Designing a minibinder against a Bacillota nitroreductase family protein

A tryptophan, the only one in the target chain, sits at one end of this site on a nitroreductase family protein from Bacillota. Nearby lie a largely hydrophobic strand and an alanine-rich helix. The 75-residue binder pairs its own strand with that strand and rests its helices alongside. All structures and binding effects here come from prediction, not from laboratory tests.

Target sequence: SAKLLLVYLADCHKWYEAYKDIDLNPRQPELGDFLLAVDDALIASENAVIAAQSLGIGSCYIGDVMENREEISKLLHLPDYVFPAALLVFGYPTTQQQKRQKPQRANLKDIVFENSYHDMNAQEREAMLETFYNRKYNSSFAHEMNRSVKAYLKHYEKKDG

Starting binder: FFFFSIIVLASDDDSAPPLRRLLAAAANMDDESLARMLEEIRELREEEGMTQEEAIEEAAERFGDDGSAATILER

Backbone model:
């Protein structure tokens, strides 16, 4: 199947250069400018995901964008103050892919708070982690018994390192 | 001000220029415009009998015409 890759960039370069062109003597982009640009790029990328989904076209965000920033910047000849914020791959999913793909989702109580931030205590945080790893564990292994978060992390650490 | 840019990289021999134009244009739309575009594609397919490719091409022309990212894809 055909694949389309869109690289969404947080782009502070073009407005900085535009202001220099008209002698406004702009300050260099700062962290706040970068964060706003990332926000814009991610919002734009999600619109494309929604449009593709309405047409039956699958999409996948490619991980490790920031970890590979230098390599991506070289490959795409990005100037200073342009950062890759998201990479999306689009294509038509196979029937097997349609039945297999289940996103991992947090419980709503762990990410949606009413009126103000809820600062979890240690027990709530542990429960959150156990729920997340139990879901991952159950989806990845047919016979794997649920284990405490600490036991799971020990297996993960040993395998990763 | 738009603080983002898009670089389009496509599979070379099976390119779908109208789809690329449409997805890039969607990035530059507010919610109301996006909903209208998607409804128009549905109407073109279901009421006028277009294939999905034909409907996407027509929508990309109608909604990608303002000089945004769709212009980059037309080259």
């Amino acid at each position: 199947s055909a694949k389309l890759l869109l690289v969404y960039l947080a782009d502070c370069h073009k407005w900085y250069e535009a202001y220099k062109d008209i002698d406004l003597n702009p300050r260099q982009p700062e962290l706040g400018d970068f964060l706003l640009a990332v926000d814009d790029a991610l919002i734009a990328s999600e619109n494309a995901v929604i449009a593709a989904q309405s047409l039956g076209i699958g999409s996948c965000y490619i991980g490790d964008v920031m970890e590979n920033r230098e390599e991506i910047s070289k490959l795409l000849h990005l100037p200073d103050y342009v950062f890759p914020a998201a990479l999306l791959v689009f294509g038509y999913p196979t029937t097997q892919q349609q039945k297999r793909q289940k996103p991992q989702r947090a419980n709503l109580k762990d990410i949606v708070f009413e009126n103000s931030y809820h600062d979890m205590n240690a027990q709530e945080r542990e429960a959150m982690l156990e729920t997340f790893y139990n879901r991952k564990y159950n989806s990845s292994f047919a016979h794997e018994m649920n284990r405490s978060v600490k036991a799971y992390l020990k297996h993960y650490e040993k395998k990763d390192g | 001000f738009f603080f983002f840019s898009i670089i389009v990289l496509a599979s070379d021999d099976d390119s779908a220029p109208p789809l690329r134009r449409l997805l890039a244009a969607a990035a530059n739309m507010d919610d109301e415009s996006l909903a209208r575009m998607l409804e128009e594609i549905r109407e073109l397919r279901e009421e006028e009998g277009m294939t999905q490719e034909e409907a996407i091409e027509e929508a990309a022309e109608r909604f990608g015409d303002d000089g945004s990212a769709a212009t980059i894809l037309e080259r």

Each step edits the parent, meaning the best design so far. Edits always refer to binder positions.

Step 1. A27S alters the binder's first helix, where Ala27 packs against target Ala44. In our computational screen, it is predicted to strengthen binding. Ser27 keeps that contact, packs on target Tyr8, and hydrogen-bonds to both Tyr8 and the Ala44 backbone. A small hydroxyl probably finds polar partners here without needing much extra room. This design becomes the parent.

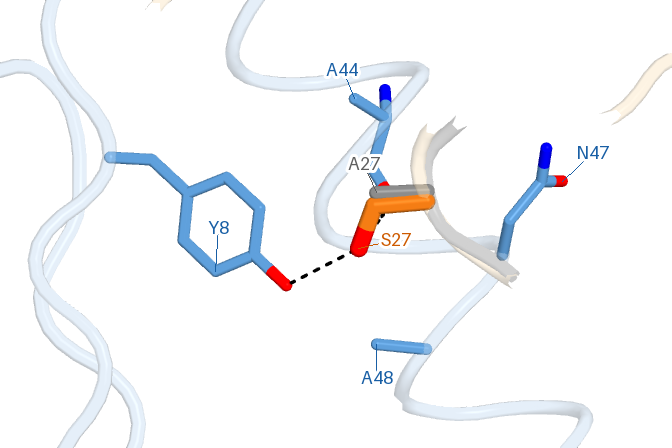
A27S beside target Tyr8, Ala44, Asn47 and Ala48, with the old side chain gray, the new one orange and the target blue. Throughout, dashed lines are the polar contacts of just the one model drawn; a bond that most other predictions lack is treated as absent in the text.

Step 2. L23Y replaces a leucine on the same helix that lies against target Ala52 and Phe90. Given this edit, the model expects greatly diminished binding. The variant cannot be placed on the target with confidence, so its contacts are unknown. A rigid, polar-tipped ring is plausibly too much for this hydrophobic space. Leu23 stays.

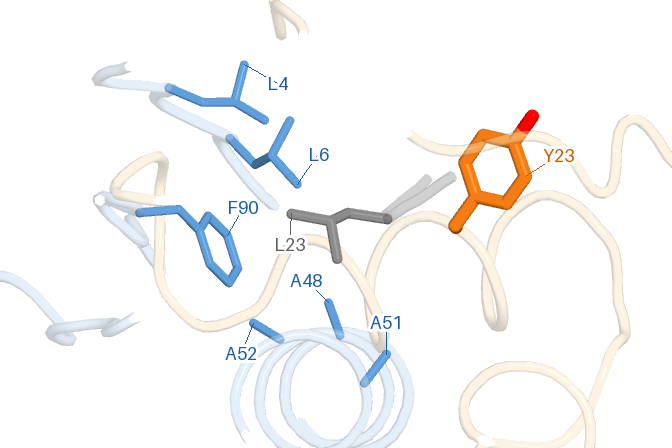
L23Y, laid onto the parent's pose, among target Leu4, Leu6, Ala48, Ala51, Ala52 and Phe90.

Step 3. F2N+Q52R changes Phe2, which grazes target Trp15 from the opening loop, and Gln52 in the third helix, which packs on target Leu55 and hydrogen-bonds to its backbone and to Tyr92. With both edits, the binder is predicted to bind more avidly. Asn2 brushes target Lys14 and Asp40, while Arg52 keeps the backbone bond and packs on Tyr92. Binder Phe3 gains a backbone hydrogen bond to Asp40, and Leu23 takes up a contact with Ala51 as Leu38 gives one up. Shedding a little-used hydrophobic ring may help, but neither edit is isolated here. Both carry forward.

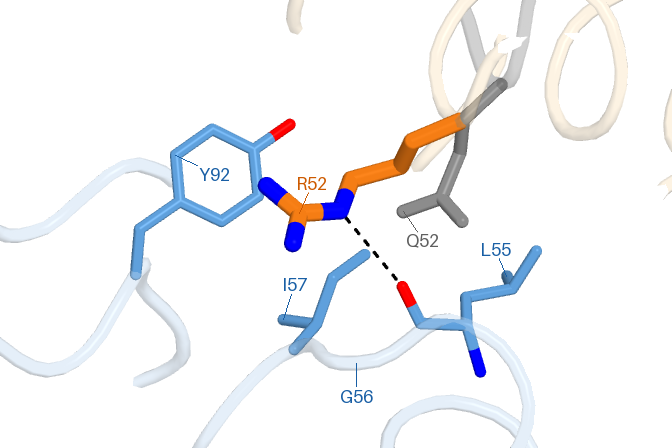
Q52R near target Leu55, Gly56, Ile57 and Tyr92.

Step 4. F1G+I56L edits the terminal Phe1, only just in reach of target Asp40, and third-helix Ile56, which rests on target Leu55. Compared with the parent, this binder shows a predicted gain in affinity. Gly1 and Leu56 keep much the same contacts. Elsewhere, binder Asn2 gains a backbone hydrogen bond to Asp40, Leu9 meets target Val7 and Leu19 meets target Leu4, while Arg52 loses its backbone bond. The binder may seat slightly differently, though the credit cannot be divided. Both edits join the parent.

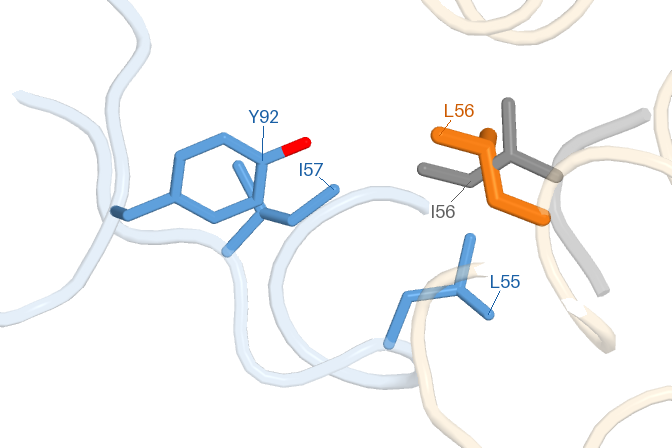
I56L near target Leu55, Ile57 and Tyr92.

Step 5. P18A+R52Q changes Pro18, a first-helix residue with no lasting target contact, and Arg52, which lies on target Leu55 and Tyr92. The screen predicts essentially unchanged binding. Ala18 also stays clear of the target, and Gln52 packs on Leu55 and hydrogen-bonds to its backbone. That bond may offset the missing Tyr92 contact. The parent stands.

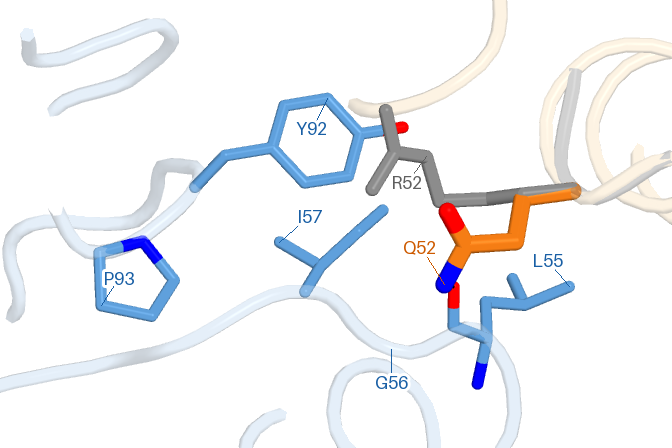
R52Q with target Leu55, Gly56, Ile57, Tyr92 and Pro93.

Step 6. R52Q alone replaces the same arginine over target Leu55 and Tyr92. Given this edit, the model expects binding to be about the same. Gln52 packs on both residues, so either long polar side chain seems to serve and the charge looks dispensable. This hints that F2N mattered more in step 3, although the parent has changed since. Arg52 stays.

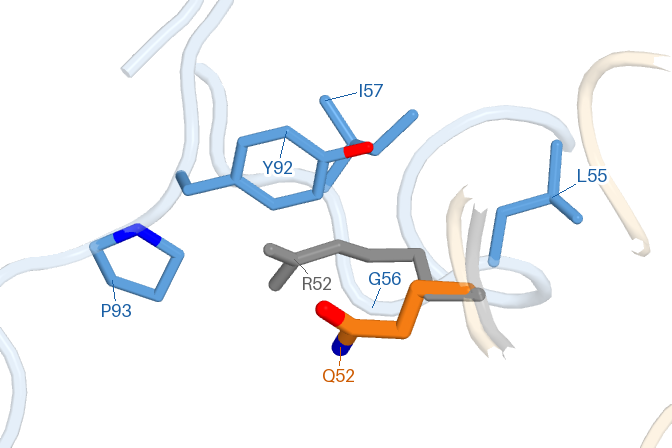
R52Q as a single edit, with target Leu55, Gly56, Ile57, Tyr92 and Pro93.

Step 7. F3N+F4Y edits two rings where the binder's strand begins. Phe3 packs on target Trp15, Ala37 and Asp40, with backbone bonds to Asp11 and Asp40. Phe4 covers Asp40, Ala41 and Ala44, and its backbone bonds to Lys14. With this pair, the binder is expected to bind much as before. Asn3 keeps the backbone bonds and loses Trp15, but adds a hydrogen bond to Asp40, possibly a fair exchange. Tyr4 reproduces the old contacts. Neither edit is kept.

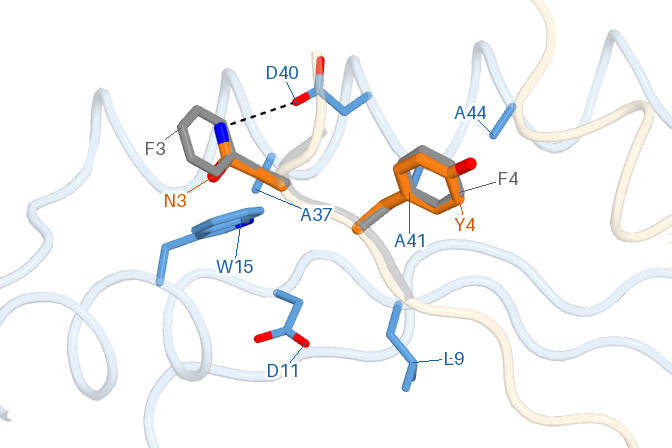
F3N+F4Y among target Leu9, Asp11, Trp15, Ala37, Asp40, Ala41 and Ala44.

Step 8. P18A alone replaces the proline that makes no consistent contact with the target. Relative to the parent, predicted affinity is about level. Binder Ser11 and Leu19 pick up contacts with target Lys3, but Ala18 itself remains off the interface, which likely explains the indifference. Pro18 stays.

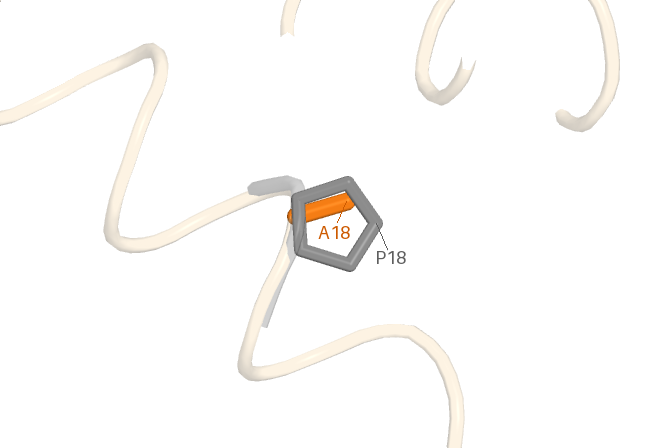
P18A, with no target residue close enough to draw.

Step 9. F3L+L34K changes Phe3, against target Trp15, Ala37 and Asp40, and Leu34, which packs on target Asn47 from the second helix. In the screen, the pair is predicted to weaken binding sharply. Leu3 keeps the old contacts and adds target Leu36, and Lys34 hydrogen-bonds to Asn47. However, binder Ala26 loses its backbone bond to Asn47, and Arg52 leaves Leu55. A charge at position 34 may unsettle the helices, though it is not tested alone. The pair is dropped.

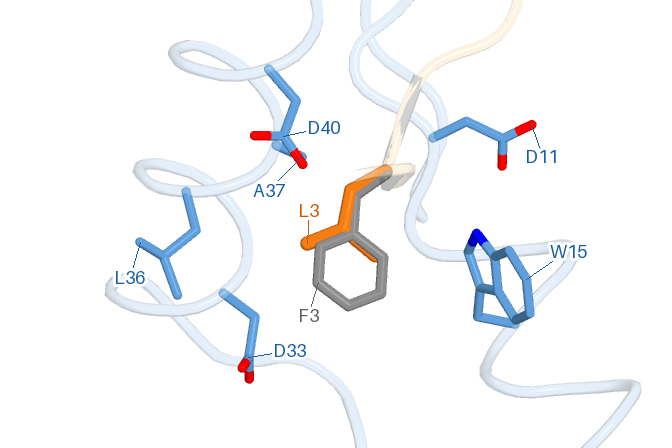
F3L near target Asp11, Trp15, Asp33, Leu36, Ala37 and Asp40.

Step 10. F3N alone replaces the ring on target Trp15, Ala37 and Asp40. Given this edit, the model expects largely unaltered binding. Asn3 again preserves the backbone bonds and trades Trp15 packing for a hydrogen bond to Asp40. The backbone here probably matters more than the ring. The parent keeps Phe3.

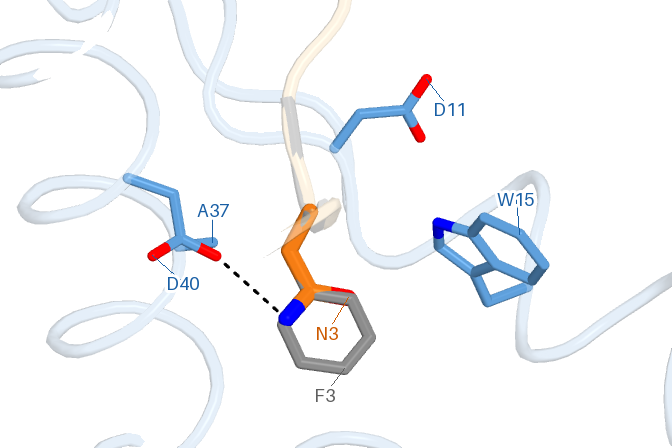
F3N with target Asp11, Trp15, Ala37 and Asp40.

Step 11. M29K alters a loop residue whose backbone hydrogen-bonds to target Asn47. With this edit, the binder is predicted to bind about as avidly as before. Lys29 makes the same bond, as one might expect of a contact that does not use the side chain. Binder Leu38 replaces Met37 against target Ala51. Met29 stays.

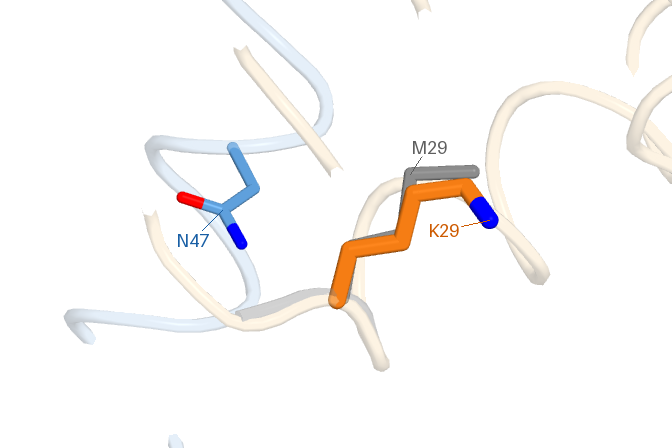
M29K beside target Asn47.

Step 12. A26K+I41V changes first-helix Ala26, whose backbone bonds to target Asn47, and second-helix Ile41, which packs on target Ser54 and Leu55. Against the parent, this binder shows a large predicted loss of affinity. The pose shifts, and neither new residue holds a stable contact. Binder Leu23 leaves Ala48 and Ala51, and Ser27 loses its bond to Tyr8. Lysine may crowd a close approach, valine may be too short, or both. The edits are discarded.

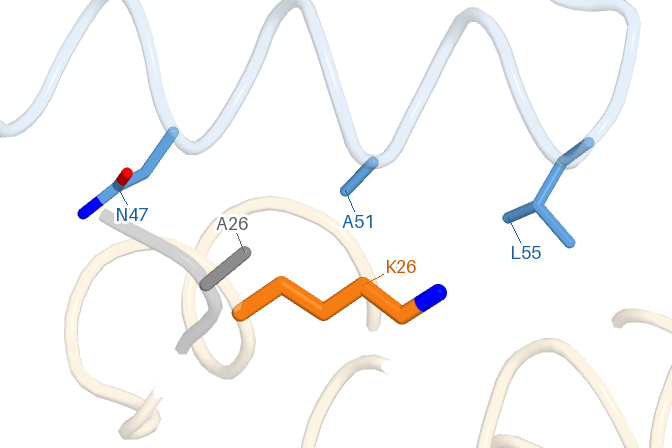
A26K near target Asn47, Ala51 and Leu55.

Step 13. F4M+L56F replaces Phe4, over target Asp40, Ala41 and Ala44, and Leu56, against target Leu55. The screen predicts much weaker binding. Met4 keeps the old contacts, Phe56 also reaches target Ile57, and binder Leu38 gains packing. Yet binder Leu9, Leu19 and Leu23 lose target Val7, Leu4 and Ala48, respectively. The larger ring may pry the binder out of position, or methionine may cover the helix less well. Neither is kept.

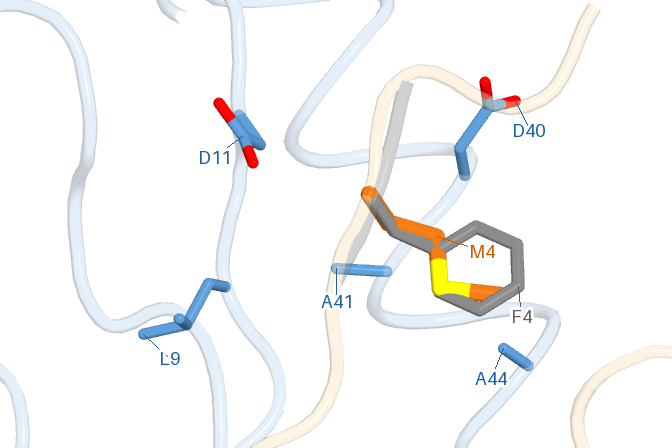
F4M among target Leu9, Asp11, Asp40, Ala41 and Ala44.

Step 14. S5W replaces a strand serine that pairs with the backbone of target Leu9 and hydrogen-bonds to Asp11 and Lys14. Given this edit, the model expects diminished binding. Trp5 lies instead on Asp40, Ala41 and Ala44. The strand slips by one residue, so binder Phe4 now pairs with Asp11 and Ile6 with Leu9, while Asn2 loses its backbone bonds. The bulky ring apparently cannot fit the serine's polar niche. Ser5 stays.

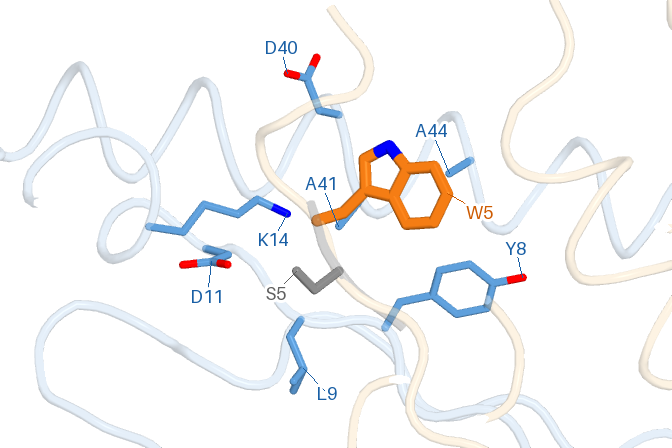
S5W with target Tyr8, Leu9, Asp11, Lys14, Asp40, Ala41 and Ala44.

Step 15. D13E+L19V changes loop residue Asp13, salt-bridged to target Lys3, and first-helix Leu19, which packs on target Leu4. With these edits, the binder is expected to bind far less avidly. Glu13 loses the salt bridge despite keeping the charge, and Val19 touches Ile57 instead of Leu4. Binder Leu23 and Met37 also lose packing. Side-chain length may matter at either position. The parent stands.

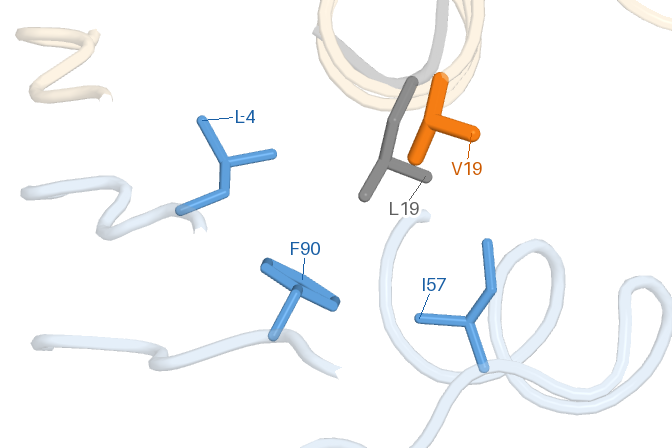
L19V near target Leu4, Ile57 and Phe90.

Step 16. F3W+F4S edits Phe3, on target Trp15, Ala37 and Asp40, and Phe4, on Asp40, Ala41 and Ala44. Compared with the parent, this binder shows a predicted loss of affinity. The backbone bonds survive and Trp3 adds target Cys12, but Ser4 no longer reaches Ala44. Uncovering that hydrophobic surface is a plausible cause, although Trp3 may contribute. The pair is dropped.

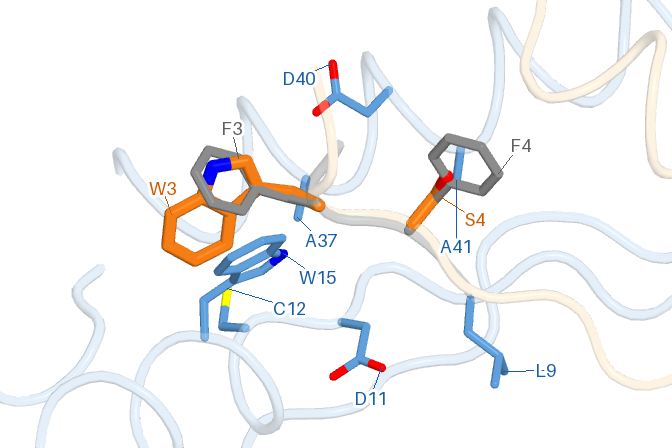
F3W+F4S among target Leu9, Asp11, Cys12, Trp15, Ala37, Asp40 and Ala41.

The overall best is the design from step 4, carrying F1G+F2N+A27S+Q52R+I56L. It is predicted to bind far better than the start, with a confidently modelled interface.

Final binder: GNFFSIIVLASDDDSAPPLRRLLAAASNMDDESLARMLEEIRELREEEGMTREEALEEAAERFGDDGSAATILER

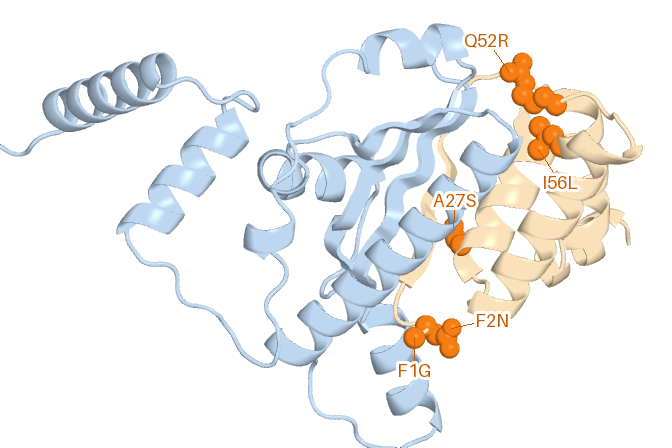
The final complex, with the target pale blue, the binder pale orange and the side chains that differ from the start as orange spheres.

For this target, the predictions favor a strand held in register, with binder positions 3, 5, 7 and 9 pairing with target Asp11, Leu9, Val7 and Leu5. Position 5 suits a small polar residue, and position 4 an aromatic ring over Ala41 and Ala44. Along the target's helix, they favor leucine at binder position 23 and serine at 27, whose bonds to Tyr8 and Ala44 accompany the only improvement traced to a single edit. Positions 3, 18, 29 and 52 tolerate the alternatives tested singly, and 1 and 2 do not need rings.

The predictions argue against bulky aromatics at 5 and 23. Less certainly, because those edits came in pairs, they favor keeping Asp13, Leu19, Ala26, Leu34, Ile41 and Leu56, and avoiding lysine at 26 or 34 beside target Asn47. A new contact appears to be worth little if it comes at the cost of the strand's register or the seating of the helices.